# Mutating a minibinder against the Ig-like domain of VSIG4

The target was the Ig-like domain of human V-set and immunoglobulin domain-containing protein 4 (VSIG4).

Target sequence: PTVTTGSGYGFTVPQGMRISLQCQARGSPPISYIWYKQQTNNQEPIKVATLSTLLFKPAVIADSGSYFCTAKGQVGSEQHSDIV

Starting binder sequence: HHHHNLARLRFRYRRGMLMFEFTLTPRPGGIEVTMRAAVEPPEELRGDRRVERRLVRDMEREERNFFRRFVRAQRALNQ

Computed backbone of the complex, before any changes:
Amino acid sequence: PTVTTGSGYGFTVPQGMRISLQCQARGSPPISYIWYKQQTNNQEPIKVATLSTLLFKPAVIADSGSYFCTAKGQVGSEQHSDIV
Amino acid sequence: HHHHNLARLRFRYRRGMLMFEFTLTPRPGGIEVTMRAAVEPPEELRGDRRVERRLVRDMEREERNFFRRFVRAQRALNQ
């Protein structure tokens, strides 16, 4: 289960232009990225890319939908700090 | 001191548990890209409304910051 923000933020990219989605990750390199596209009807997401950037040149109607990225860095940047 | 302090929540959040969901929607004049943040909270913190509200506020701040960078990069891409 995940927690998401409410409405989020949006920006319209004019027709015919490129769209670049960036995956944010924290951790020590090397960082592994996997982009997924959500499917309708509760089907498992489909892996669509393995780079930190998912690029559409340009995006078309068939690209409509929701995308997310998972990122994994080298474990070892975990630090414990006390906040009182 | 309890194990649910905010520093630990932010630390796990920043170890790559944060995801951004992007939605591409056809609109008049182009394609709208919307983004929203998502995270999987630690199991021991689920159901605590105060913790979840604080997490959402932190996520909204990160989302807003990333969105500003996204718009800037998006415009540069198409120059």

Every structure and binding outcome described here was predicted by computation, not measured.

## Step 1: F22Y/I31V/F70L

With F22Y/I31V/F70L, the binder ended up with better predicted binding. On its first strand, Y22 kept the ring contacts with target L21 and W35 and added a hydrogen bond to the backbone of target Q22. Second-strand V31 retained target I19 but lost A59. In the second helix, L70 settled against target F11 and Q22, where phenylalanine had only grazed the surface. Their contributions were not separated, and all three entered the template, the design on which further mutations were made.

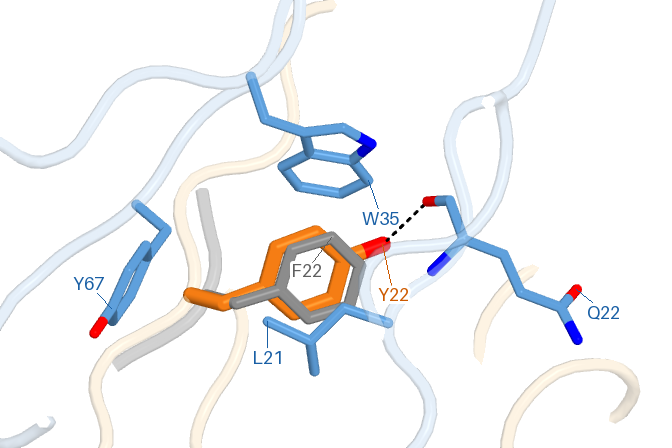
F22Y beside target L21, Q22, W35 and Y67, with the old side chain gray, the new one orange and target residues blue. Throughout, dashed lines are the polar contacts of just the one model drawn; the text counts only contacts that most of the models share.

## Step 2: F66R

The F66R variant was predicted to engage the target far less strongly than the template did, and was discarded. In the second helix, phenylalanine had lain against target Q22 and Q24, whereas arginine hydrogen-bonded to target S20. The binder moved, and its A37 lost backbone pairing with target T5, suggesting that the new bonds came at the expense of the wider fit.

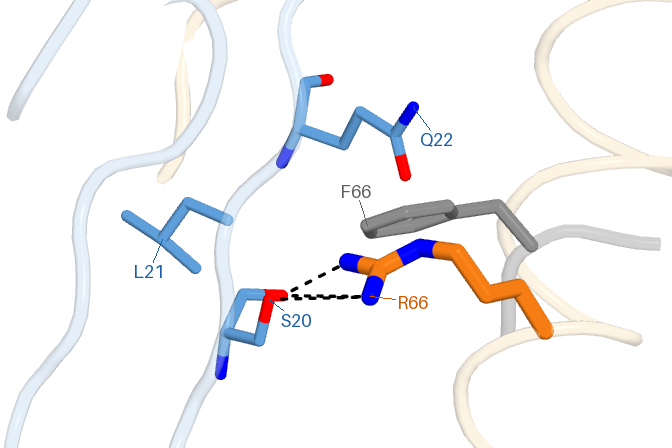
F66R near target S20, L21 and Q22, with the old binder superimposed on the new pose.

## Step 3: H1Q/V39I/Q74N

The H1Q/V39I/Q74N change helped predicted binding slightly and was kept. Binder position 1 still lacked a stable contact, and I39 preserved the backbone bond to target V3. The shorter N74, in the second helix, gave up a hydrogen bond to target R18 but kept one to the S20 backbone and nestled against that residue. These small differences did not clearly explain the gain.

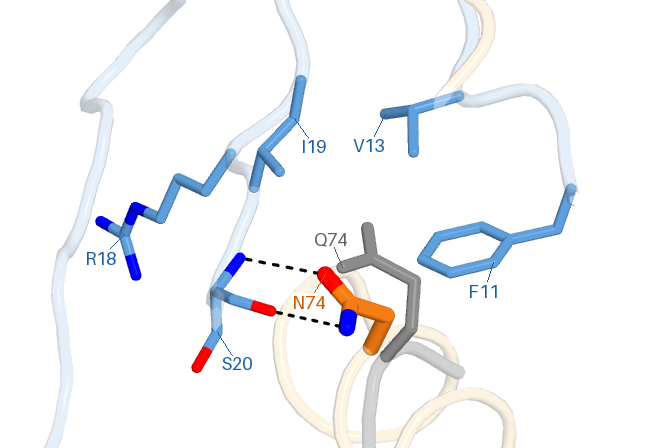
Q74N among target F11, R18, I19 and S20.

## Step 4: R14I/G30H/N78S

After R14I/G30H/N78S, the modelled binder held the target more loosely than the template did, so the template stood. Binder I14 made no lasting contact, and H30 met target T12. Binder N78 had rested against target M17 and R18 and bonded to the latter's backbone, interactions that serine was probably too short to maintain. The binder also shifted, losing backbone bonds to target V3 and T5.

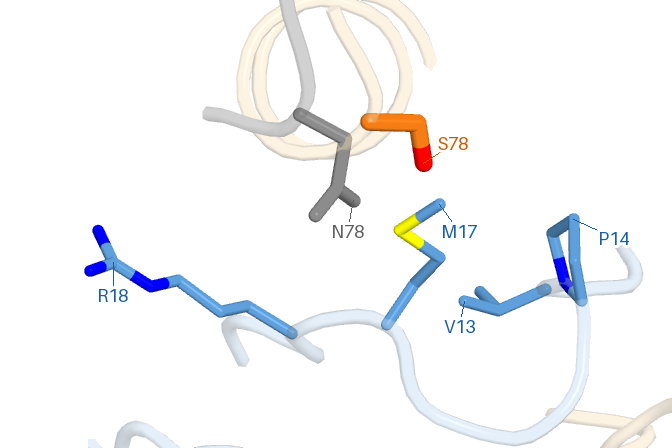
N78S with target V13, P14, M17 and R18.

## Step 5: I39W/F67L/L70Q

As for I39W/F67L/L70Q, predicted binding ended up far worse, and the set was dropped. Binder W39 added contact with target V3. However, binder F67 had covered target Y9, G10 and F11, and leucine reached only Y9. Binder Q70 hydrogen-bonded to target Q22 but also left F11. Stripping nonpolar cover from that aromatic ring was a plausible cause.

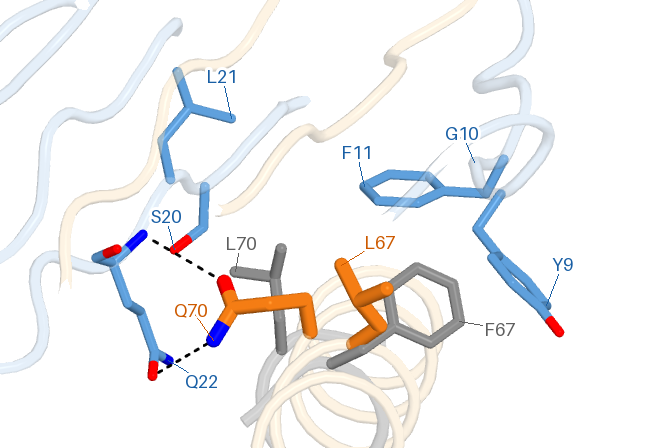
L70Q and F67L facing target Y9, G10, F11 and Q22.

## Step 6: E21L/L24N/E62S

The E21L/L24N/E62S variant engaged the target less strongly than the template in the prediction, and was not retained. Binder L21 gained target F68, while S62 traded a salt bridge with target R26 for contacts with I83 and V84. First-strand L24 had sat among target L21, F56 and Y67, of which asparagine kept only Y67. Despite a new bond to the target D63 backbone, an amide probably suited this hydrophobic patch poorly.

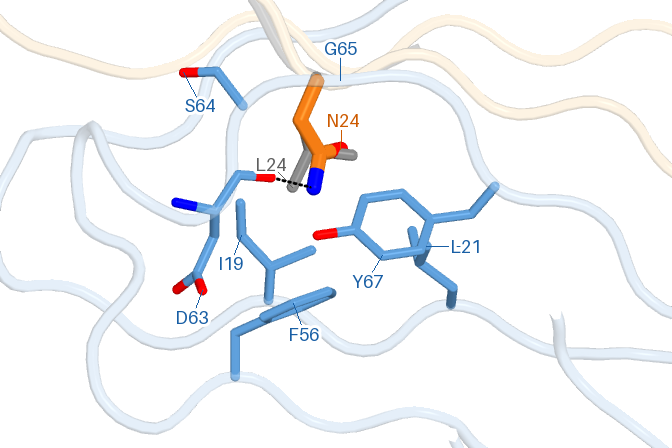
L24N amid target L21, F56, D63, G65 and Y67.

## Step 7: F11Y/R15E/G16A

The F11Y/R15E/G16A change hurt computed binding slightly and was set aside. In the binder's first helix, Y11 gained a hydrogen bond to target E78, while E15 and the adjoining A16 made little or no contact. Losses elsewhere, including the backbone bond from binder A37 to target T5, may have outweighed that gain.

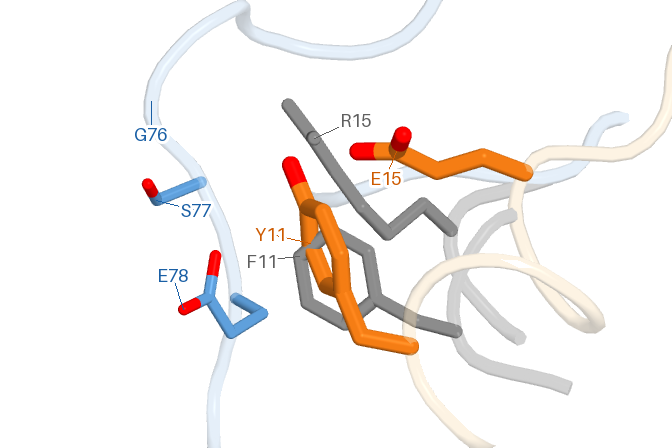
F11Y and R15E with target G76, S77 and E78, the old binder overlaid on the new pose.

## Step 8: E32Y/E63V/N74L

After E32Y/E63V/N74L, the binder was expected to hold the target far more loosely than the template, which stayed in place. Binder Y32 spread over target G10, F11 and T12. In the second helix, however, V63 lost glutamate's hydrogen bond to target T5, and L74 lost asparagine's bond to the target S20 backbone. Nonpolar contact apparently could not replace these polar links, although neither loss was tested alone.

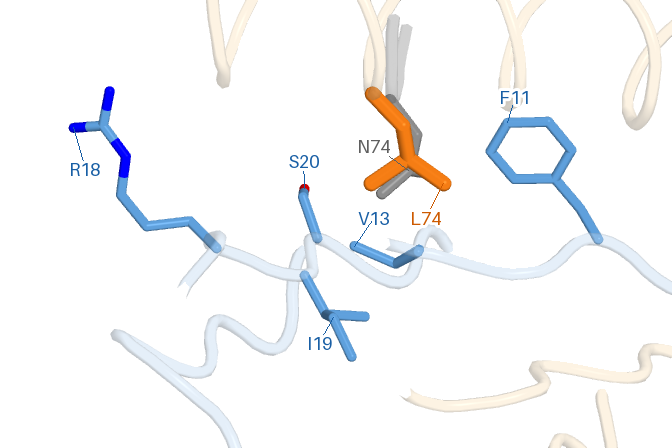
N74L alongside target F11, I19 and S20.

## Step 9: T34S

With T34S, the binder ended up binding about as well as before in the model, and threonine was retained. Both side chains merely brushed target Y9 and G10 from the second strand, so the methyl group appeared to contribute little.

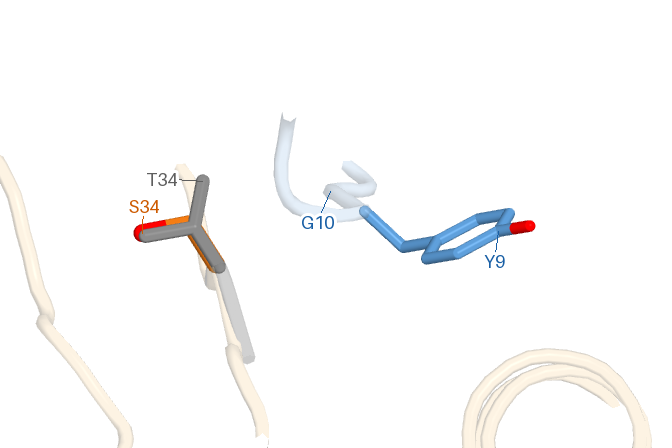
T34S next to target Y9 and G10.

## Step 10: A38L/I39V/N74Q

The A38L/I39V/N74Q variant was computed to engage the target about as strongly as the template did, and was not adopted. Binder L38 reached target T2 and T4, V39 touched target V3, and Q74 again bonded to the target backbone at R18 and S20. Binder M59 lost target T4 and T5, perhaps offsetting these gains.

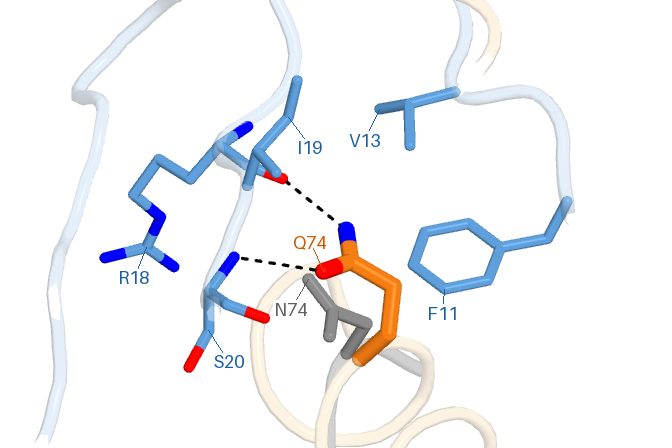
N74Q with target F11, V13, R18 and S20.

## Step 11: G16Y/L18Y/D58W

The G16Y/L18Y/D58W change was roughly neutral for predicted binding and went no further. Binder Y16 skimmed target Q79, Y18 leaned on it, and W58 met target S81 and I83, hydrogen-bonding to the serine. Added contact with the target's C-terminal stretch brought no net benefit, possibly because contacts with target I61 and P1 were lost.

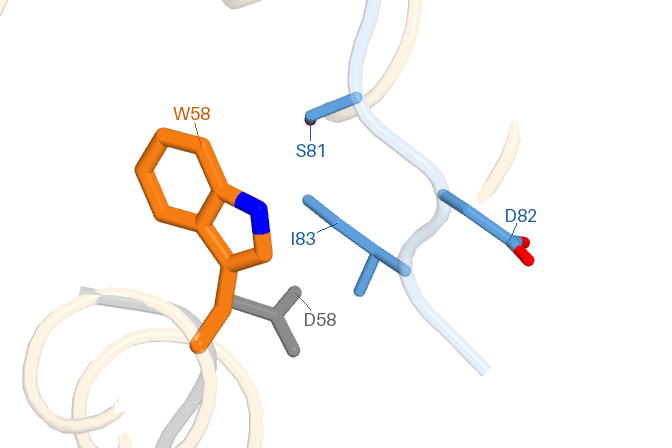
D58W beside target S81, D82 and I83.

## Step 12: G29L

After G29L, the modelled binder held on about as tightly as the template, which kept its glycine. That residue, in the loop between the binder's strands, had made a backbone hydrogen bond with target Q15. Leucine lost it, so the bond was presumably either dispensable or balanced by new first-helix contacts with target D82 and I83.

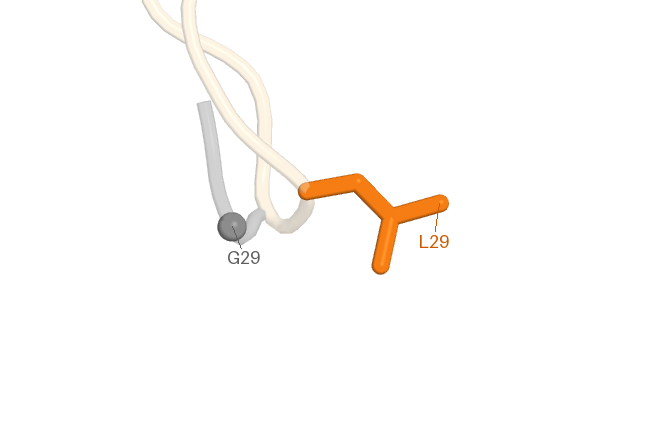
G29L, with no target residue near enough to be drawn.

## Step 13: R10Y/F20L/I39Y

As for R10Y/F20L/I39Y, predicted binding ended up about the same, leaving the template unchanged. Binder Y10 bonded to the target backbone from A25 to G27, where arginine had found no regular partner. Binder L20 largely withdrew from target Q24, while Y39 kept its backbone bond to target V3 and lay against it. Gains and losses seemed to cancel.

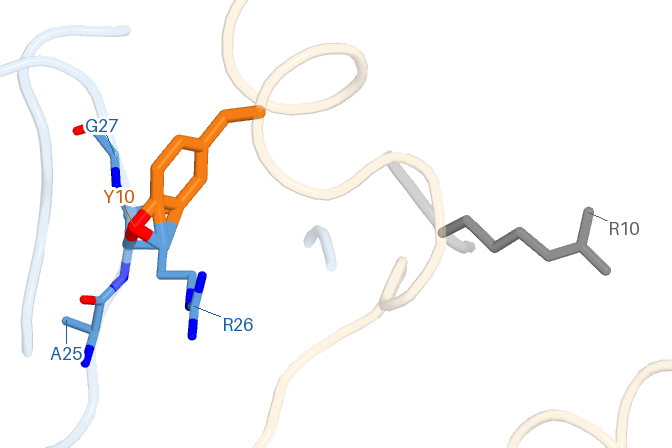
R10Y near target A25, R26 and G27, with the old binder fitted onto the new pose.

## Step 14: G16R/G29N/L70F

The G16R/G29N/L70F variant was predicted to engage the target less strongly than the template did, and was rejected. Binder R16 found no stable partner, and N29 lost the backbone bond to target Q15. Binder F70 touched target F11 and L21, but binder V33 lost its own contact with F11. Together with step 1, this hinted that leucine fitted position 70 better than phenylalanine, though both comparisons included other mutations.

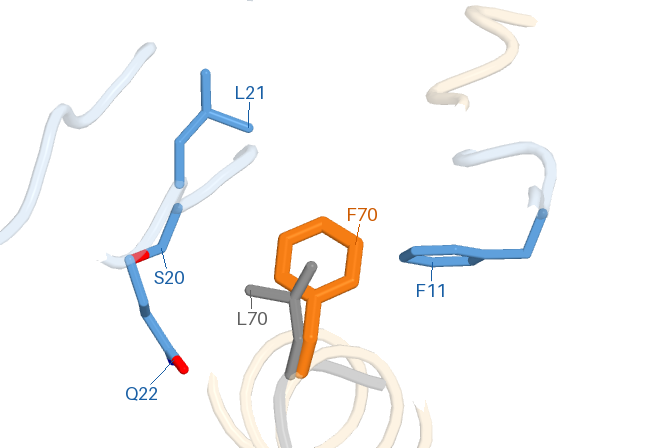
L70F among target F11, S20, L21 and Q22.

## Step 15: P41H

The P41H change helped computed binding slightly and entered the template. Proline, in the loop after the second strand, had rested on target V3. Histidine formed a backbone hydrogen bond with target T2 and a further bond to T4, while binder A37 switched its pairing from target T5 to G6. Replacing proline frees a backbone NH and relaxes the chain, which may have allowed this new strand alignment.

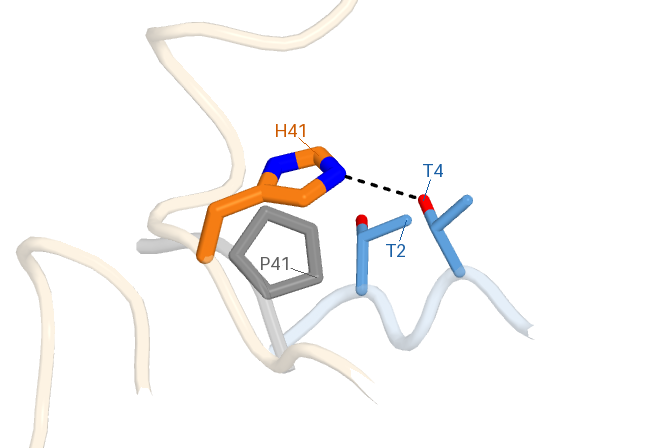
P41H with target T2 and T4, the old binder superimposed on the new pose.

## Step 16: E21V/E32R/F66R

After E21V/E32R/F66R, the binder was predicted to hold the target more tightly than the template did, and replaced it. Binder V21 remained peripheral, while R32 came to lie along target G10 and F11. Binder R66 left target Q22 and Q24 for a salt bridge with D82. In step 2 the same arginine had bonded to target S20, so its effect probably depended on its surroundings. Its share of this gain was not isolated.

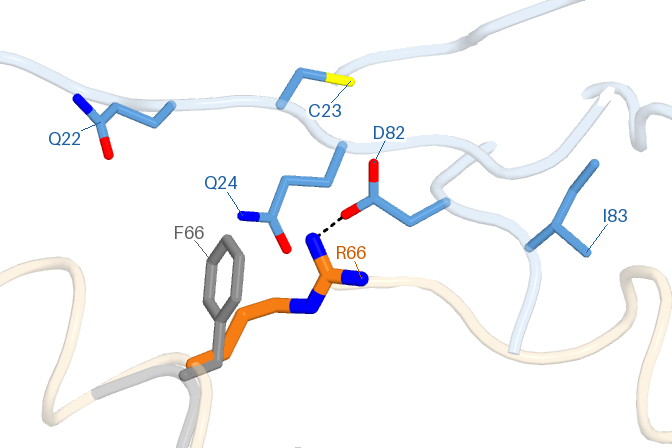
F66R with target Q22, Q24, D82 and I83.

## Step 17: T34S

With T34S on the new template, predicted binding again ended up about the same, and threonine stayed. Binder T34 now sat against target G10, and serine loosened that contact at no evident cost.

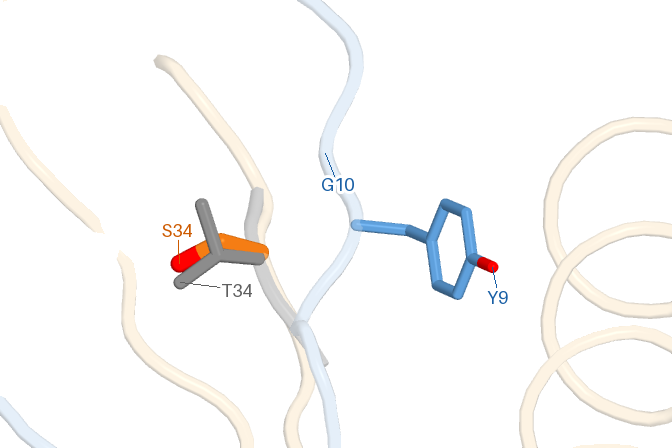
T34S beside target Y9 and G10.

## The final design

The best design came from step 16 and was predicted to bind far better than the starting binder. It carried H1Q/E21V/F22Y/I31V/E32R/V39I/P41H/F66R/L70/Q74N, with L70 arising from F70L.

Final sequence: QHHHNLARLRFRYRRGMLMFVYTLTPRPGGVRVTMRAAIEHPEELRGDRRVERRLVRDMEREERNRFRRLVRANRALNQ

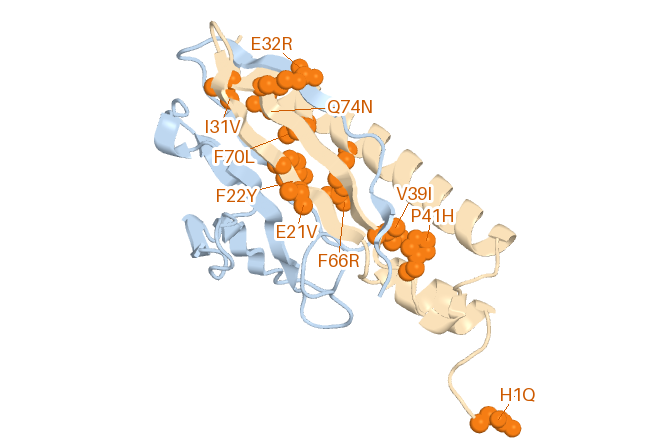
The final complex, with the target pale blue, the binder pale orange and side chains that differ from the start as orange spheres.

## What the target wanted from a binder

The predictions favored two binder strands paired with the target's backbone, the first at target G65 and Y67 and the second along target T4 to V13. On these strands, they favored a hydrogen-bonding aromatic at 22, leucine at 24 against target F56 and Y67, and valines at 31 and 33 against target I19. Histidine at binder 41 extended the pairing and was the only mutation to help on its own.

In the binder's second helix, the favored pattern was nonpolar F67 and L70 over target F11, flanked by hydrogen-bonding side chains: glutamate at 63, an amide at 74 and asparagine at 78. Arginine at 66 belonged to an improved design when it reached target D82, but was very costly alone on an earlier template.

Mostly on the evidence of combined mutations, the predictions argued against polar residues at binder 24 or 70, smaller ones at 67 or 78, and nonpolar ones at 63 or 74. Extra contacts from the binder's first helix brought no net predicted gain.